# Fitting a nanobody to an RteC family protein

This site on an RteC family protein from Bacteroidales mixes greasy side chains with histidines, lysines and aspartates, across helices and loops. A binder must cover the nonpolar surface without stranding polar groups away from water.

Target sequence: MHLIDETIELIKTEVRIVNLRIKYPEQFQQHANKLFLSPLHLADKTSLINIMEIVSGLFLSKRIIYQNEKPVHLTDLGKAFEWLFNIKLGDYHQKYMDVIKRKPAKLTEFLNELANLTRKEHENKGYR

Starting nanobody: EVQLVESGGGLVQAGGSLRLSCVASGITLDDNMNAWYRQPPGNERDWVATIEGDGPYPADSVKGRFTVSRDNAKNTLYLQMNSLEPEDTATYYCWDYYDDIWGQGTLVTVSS

In silico complex, binder last:
Amino acid sequence: MHLIDETIELIKTEVRIVNLRIKYPEQFQQHANKLFLSPLHLADKTSLINIMEIVSGLFLSKRIIYQNEKPVHLTDLGKAFEWLFNIKLGDYHQKYMDVIKRKPAKLTEFLNELANLTRKEHENKGYR
Amino acid sequence: EVQLVESGGGLVQAGGSLRLSCVASGITLDDNMNAWYRQPPGNERDWVATIEGDGPYPADSVKGRFTVSRDNAKNTLYLQMNSLEPEDTATYYCWDYYDDIWGQGTLVTVSS
């Protein structure tokens, strides 16, 4: 096999790779992004407003802080939950206000559900 | 003493523009989350826009018309209001998240 023939095949391979990148740019970028994905997902039909309810509560608590001990920005907290569950919350400040404007019966509905589940497990395990 | 003082309100024709100012004293607005709220006559207080970090975050009702900004050297929060409509008539309040402090408000009246 001649060196020229091997060089021609390498060039053909490079041209094909470039053409694939031009034709399918999202596929090449998508592979690189998977290196840092969370393995967690929400169950089907899980309401994103429930997640935003949790985000809003954590934000209001002022207990989530940066290294300099200042309370976290709502946008950074929202992005952390998007990463954690592989979801899109979108406009964080508007979604926060959507939670806060809910009627009292709905305002903390999911947080109360989580609290009740924790109490039920405590009782089921025989603790007093 | 910790204070937020709004100014710049007044009477303006529909389609006009107005800029509100909120001067802070006793606290620093830098890196804080600050917001504008408004209370239309006879109605509940409603969120207008928030500034957090580098970005303004307007409510859907004012998106594209109102812009919140902050001048850290002057310790002042601004609300630029363009394309004003009669429905924008309200008392406008500035708010500081970190200390949970409200200003006294400035009245904006938009006439037809």
């Amino acid at each position: 096999m001649h060196l020229i023939d091997e060089t021609i095949e390498l060039i053909k391979t490079e041209v094909r790779i470039v053409n694939l990148r031009i034709k399918y740019p999202e596929q090449f970028q998508q592979h690189a992004n998977k290196l840092f994905l969370s393995p967690l997902h929400l169950a089907d039909k899980t309401s994103l407003i429930n997640i935003m309810e949790i985000v809003s509560g954590l934000f209001l608590s002022k207990r989530i802080i940066y290294q300099n001990e200042k309370p976290v920005h709502l946008t950074d907290l929202g992005k952390a939950f998007e990463w954690l569950f592989n979801i899109k919350l979108g406009d964080y400040h508007q979604k926060y206000m959507d939670v806060i404007k809910r009627k009292p019966a709905k305002l903390t509905e999911f947080l109360n559900e989580l609290a009740n589940l924790t109490r039920k497990e405590h009782e089921n395990k025989g603790y007093r | 003493e910790v204070q937020l003082v709004e100014s710049g309100g007044g009477l303006v024709q529909a389609g006009g523009s107005l800029r509100l100012s909120c001067v802070a004293s006793g606290i620093t607005l830098d890196d804080n989350m600050n917001a504008w709220y408004r209370q239309p006559p006879g109605n509940e207080r409603d969120w207008v826009a928030t500034i957090e970090g580098d970005g303004p975050y307007p409510a859907d009702s004012v998106k594209g018309r109102f812009t919140v900004s902050r001048d850290n050297a002057k310790n002042t929060l601004y609300l630029q209001m363009n394309s004003l409509e009669p429905e924008d008539t309200a008392t406008y309040y500035c708010w500081d998240y970190y200390d949970d402090i409200w200003g006294q408000g400035t009245l904006v009246t938009v006439s037809s």

Nothing here was measured: all structures and effects on binding come from a model. Each variant is built on, and compared with, the template, meaning the best design so far. Numbering runs sequentially along each chain and follows no antibody scheme.

## E52->H

Binder E52, in CDR2, contacts target H73, L74 and H93 and hydrogen-bonds to T75, H93 and the L74–T75 backbone. Can histidine take its place?

Prediction: Affinity decreases, and no reliable pose emerges. An imidazole probably cannot reproduce the carboxylate's hydrogen bonds.

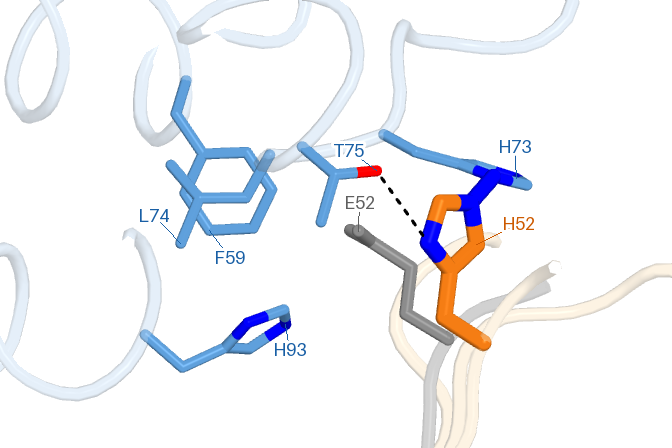
E52->H near target H73, L74, T75 and H93, with the old side chain gray, the new one orange and target residues blue. These views use one predicted model apiece and draw its polar contacts as dashes; the discussion ignores those that don't recur across predictions.

## P58->Y and Y97->H

Binder P58, in CDR2, has no steady contact. Y97, in CDR3, rests against target F59, K62 and P71 and hydrogen-bonds to the F59 backbone. What happens when both change?

Prediction: The pair is inferior by the score, with an uncertain pose. Losing the tyrosine's contacts is a plausible cause, but neither substitution is tested alone.

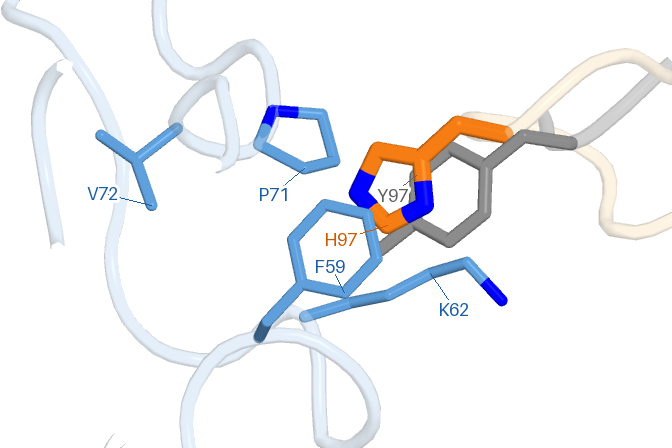
Y97->H beside target F59, K62, P71 and V72.

## Y98->F

Binder Y98, in CDR3, lies against target P71. Does its hydroxyl matter?

Prediction: The score is essentially unchanged, so the template stays. Phenylalanine keeps the P71 contact, suggesting that the ring suffices here, and binder D30 gains a salt bridge to target K70.

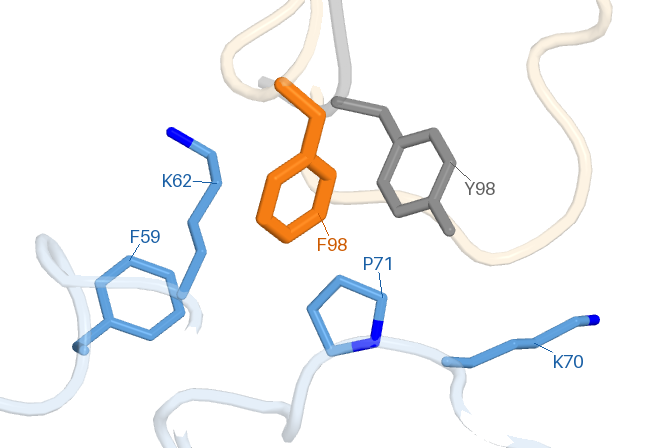
Y98->F beside target K70 and P71.

## G53->V

Binder G53, in CDR2, grazes target H73. What does adding a branched side chain do?

Prediction: The calculation favors it, and V53 enters the template. Valine still only brushes H73, but binder D54 gains a salt bridge to target K79 and M33 reaches H73. Binder E52 trades its L74 contacts and H93 packing for packing on T75. The benefit may come from repositioning the loop.

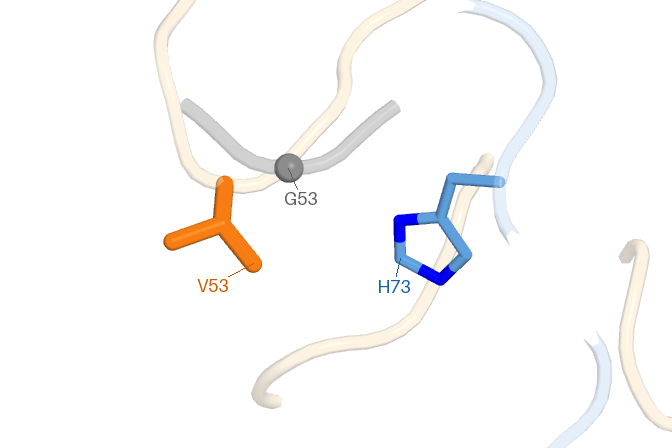
G53->V beside target H73.

## N32->Y

Binder N32, in CDR1, makes only glancing contact with target H73. How does a large aromatic fare?

Prediction: Tyrosine is expected to hurt, and the model finds no dependable placement. The ring may be too bulky for this loop position.

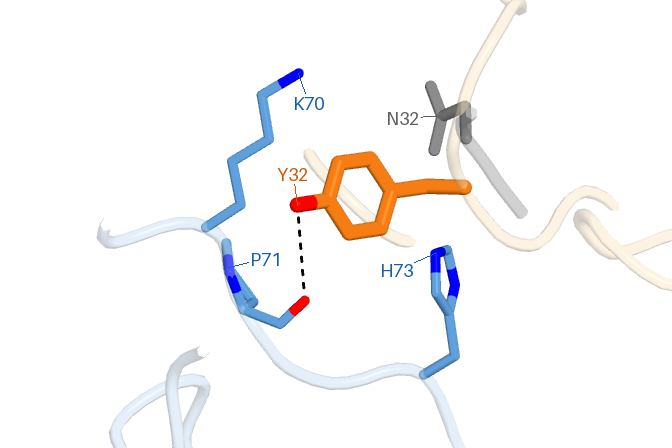
N32->Y near target K70, P71 and H73.

## Y57->R

Binder Y57, in CDR2, packs against target T75 and H93, with target D91 nearby. Does a positive charge suit this spot?

Prediction: Affinity decreases sharply, leaving no convincing pose. A flexible, charged chain probably replaces the broad aromatic face poorly.

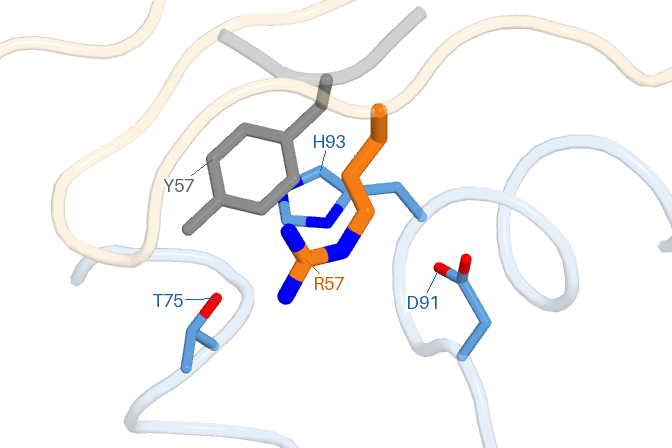
Y57->R near target T75, D91 and H93.

## Y97->N

Binder Y97 now touches target F59, K62, P71, V72 and H73, with backbone-mediated hydrogen bonds to K62 and V72. Can a small amide serve?

Prediction: Asparagine is strongly disfavored by the calculation and yields no trustworthy pose. It is probably too short and polar to span this patch.

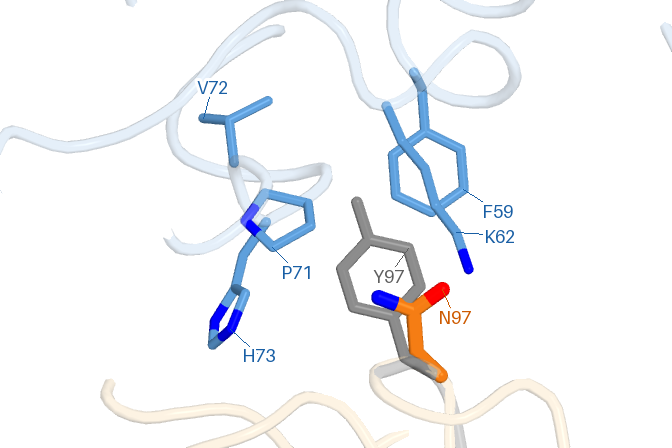
Y97->N, overlaid on the template's pose, with target F59, K62, P71, V72 and H73.

## N32->D

Binder N32 sits at the fringe of target H73. What follows from adding negative charge at the same size?

Prediction: This variant is superior by the score and becomes the template. Aspartate hardly touches H73 either, while binder Y97 loses its V72 packing and its hydrogen bond to K62. Nearby target lysines might welcome the charge, but the contacts do not explain the gain.

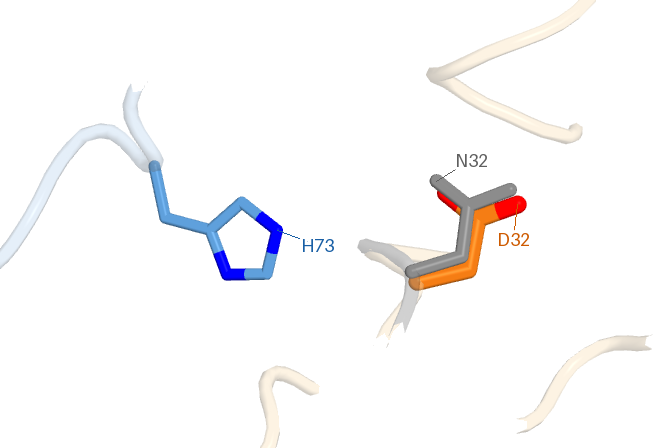
N32->D beside target H73.

## T50->I

Binder T50, in CDR2, presses against target H93. How is a larger, nonpolar side chain received?

Prediction: Isoleucine is expected to diminish binding greatly, and the pose becomes unreliable. Its extra length may crowd the histidine.

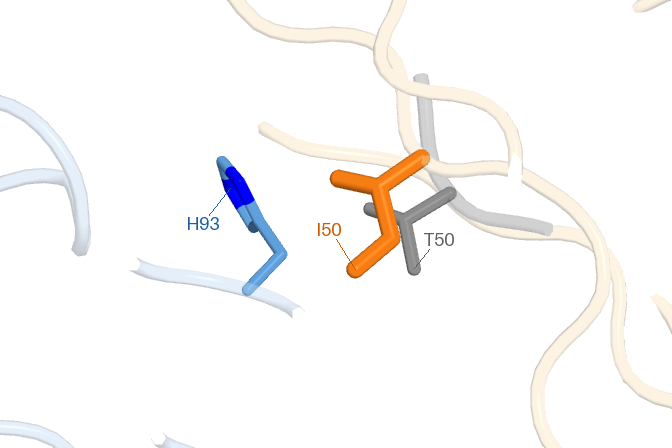
T50->I beside target H93.

## Y97->E

Binder Y97 covers target F59, P71 and H73 and hydrogen-bonds to the V72 backbone. With target K62 close by, what does glutamate offer?

Prediction: Affinity falls steeply, with no well-defined pose. Any attraction to the lysine apparently cannot repay the lost ring packing.

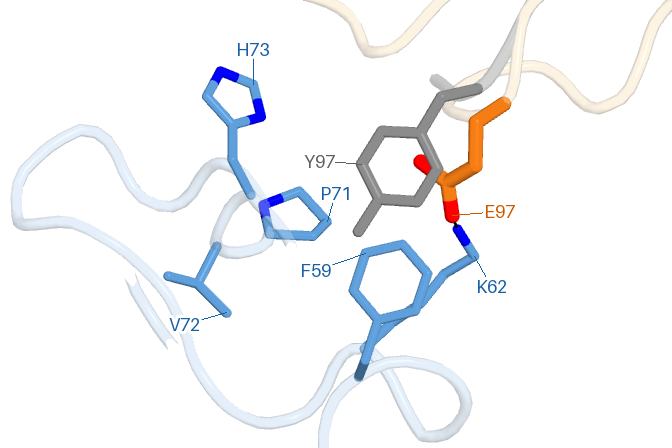
Y97->E among target F59, K62, P71, V72 and H73.

## Y57->W

Binder Y57 leans on target T75 and H93. What is the effect of enlarging its ring system?

Prediction: Tryptophan is expected to boost binding and joins the template. It keeps both contacts and adds target D91 and Y92, so wider coverage by the indole is the likely reason.

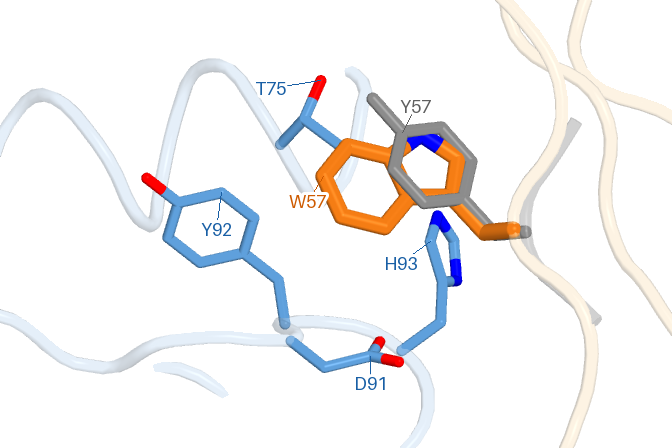
Y57->W against target T75, D91, Y92 and H93.

## Y97->Q

Binder Y97 still combines packing on target F59, P71 and H73 with a bond to the V72 backbone. Can a longer, neutral amide do both jobs?

Prediction: Glutamine is far inferior by the score. It retains F59 and the V72 bond but gives up P71 and H73, and binder Y98 also loses H73. New salt bridges, from binder D32 and D100 to target K70 and K62 respectively, seem a poor exchange for that packing.

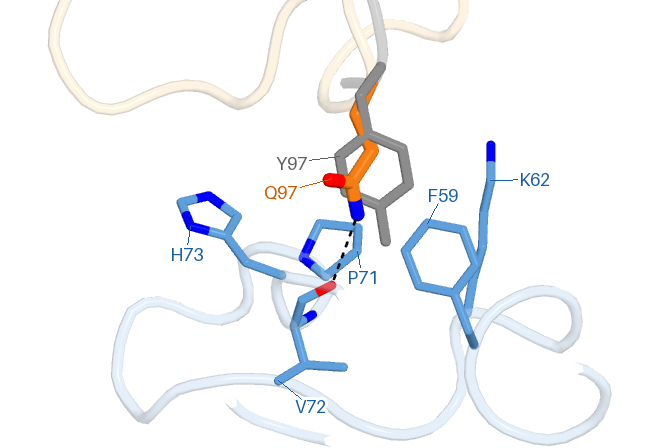
Y97->Q among target F59, K62, P71, V72 and H73.

## Y97->D

Aspartate puts a short, charged group where binder Y97 meets target F59, P71, V72 and H73. How does it compare?

Prediction: The calculation heavily disfavors it. D97 forms a salt bridge with target K62, as does binder D32 with K70, but the tyrosine's contacts vanish and binder Y98 again releases H73. Ion pairs appear unable to stand in for the ring.

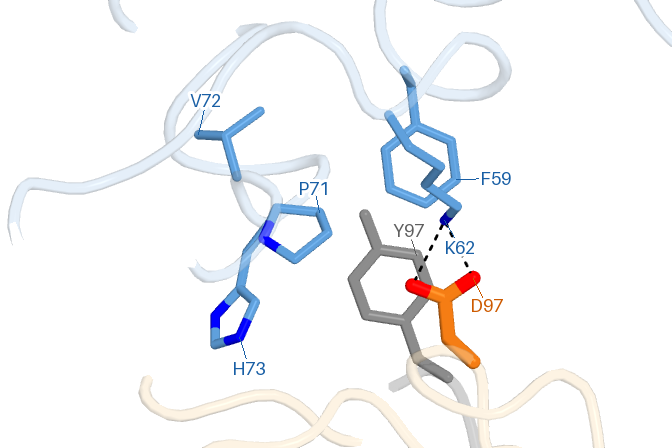
Y97->D among target F59, K62, P71, V72 and H73.

## Y97->G

Glycine removes the side chain with which binder Y97 reaches target F59, P71, V72 and H73. How does the interface respond?

Prediction: This is expected to hurt badly, and no credible pose remains. The patch is presumably left uncovered, and CDR3 may also loosen.

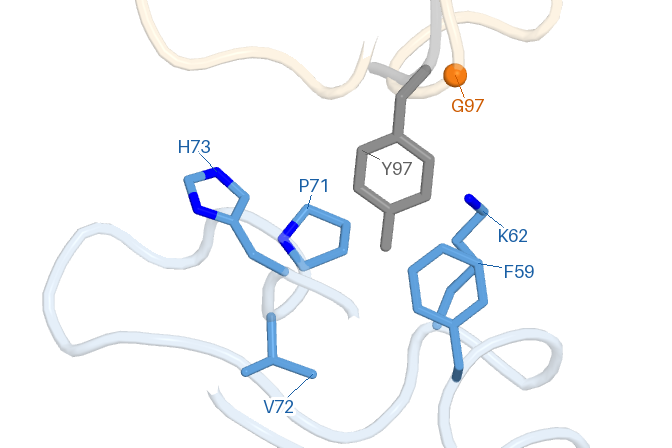
Y97->G among target F59, K62, P71, V72 and H73.

## Y98->N

Binder Y98 now lies along target K70, P71 and H73 and hydrogen-bonds to H73. Is a smaller hydrogen-bonding group enough?

Prediction: Affinity decreases greatly, and the placement is uncertain. Since phenylalanine was tolerated on an earlier template, the ring probably matters more than the polar tip.

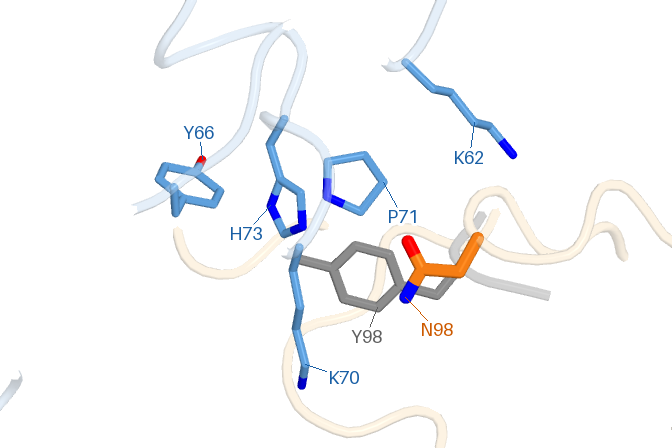
Y98->N near target K70, P71 and H73.

## T50->V and P58->Y

Binder T50 contacts target H93, while P58 now skims target D91. What do valine and tyrosine do together?

Prediction: The pair is favored by the calculation and is carried forward. V50 keeps H93, and Y58 stays marginal to D91. Binder M33 gains target L74 and H93, and W47 gains D91, while binder D60 loses target Q94 and K63 loses its salt bridge to D91. Valine matches threonine's size and may fit where isoleucine does not, but neither substitution can be credited alone.

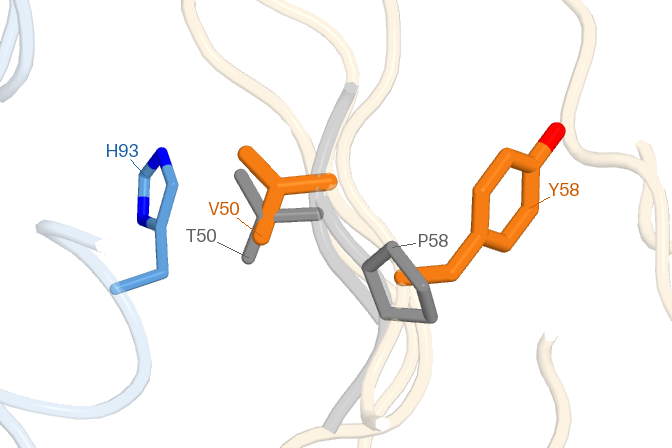
T50->V, from the variant also carrying P58->Y, beside target H93.

## What the target wants

The best design carries N32->D, T50->V, G53->V, Y57->W and P58->Y. It is far superior to the start by the score, although its modelled interface is only moderately confident.

Final nanobody: EVQLVESGGGLVQAGGSLRLSCVASGITLDDDMNAWYRQPPGNERDWVAVIEVDGPWYADSVKGRFTVSRDNAKNTLYLQMNSLEPEDTATYYCWDYYDDIWGQGTLVTVSS

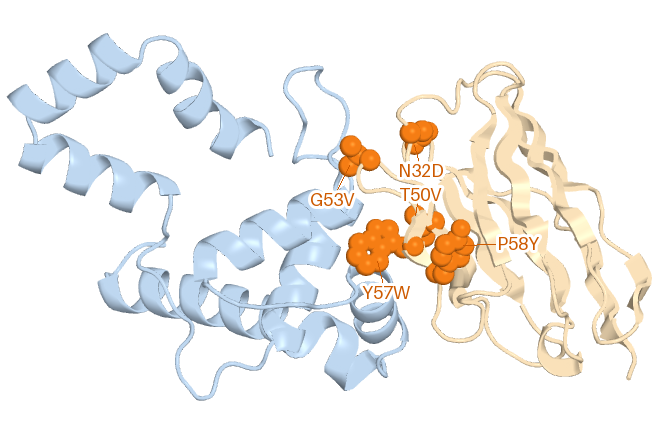
The final complex, with the target pale blue, the binder pale orange and side chains that differ from the start as orange spheres.

The predictions favor aromatic binder residues at three positions: tyrosine at 97 over target F59 and P71, a ring at 98 along P71, and tryptophan at 57 across T75, D91, Y92 and H93. They also favor keeping binder E52, which hydrogen-bonds to target T75 and H93, with valine at 53, aspartate at 32 and a compact side chain at 50.

Binder M33 and W47 add nonpolar packing around target H93, while D46 and D54 pair with target K101 and K79 respectively, though none of these was varied.

The calculations argue against tyrosine at 32, isoleucine at 50 and histidine at 52. Above all, they disfavor exchanging the interface rings for small, polar or charged side chains, even when a salt bridge results.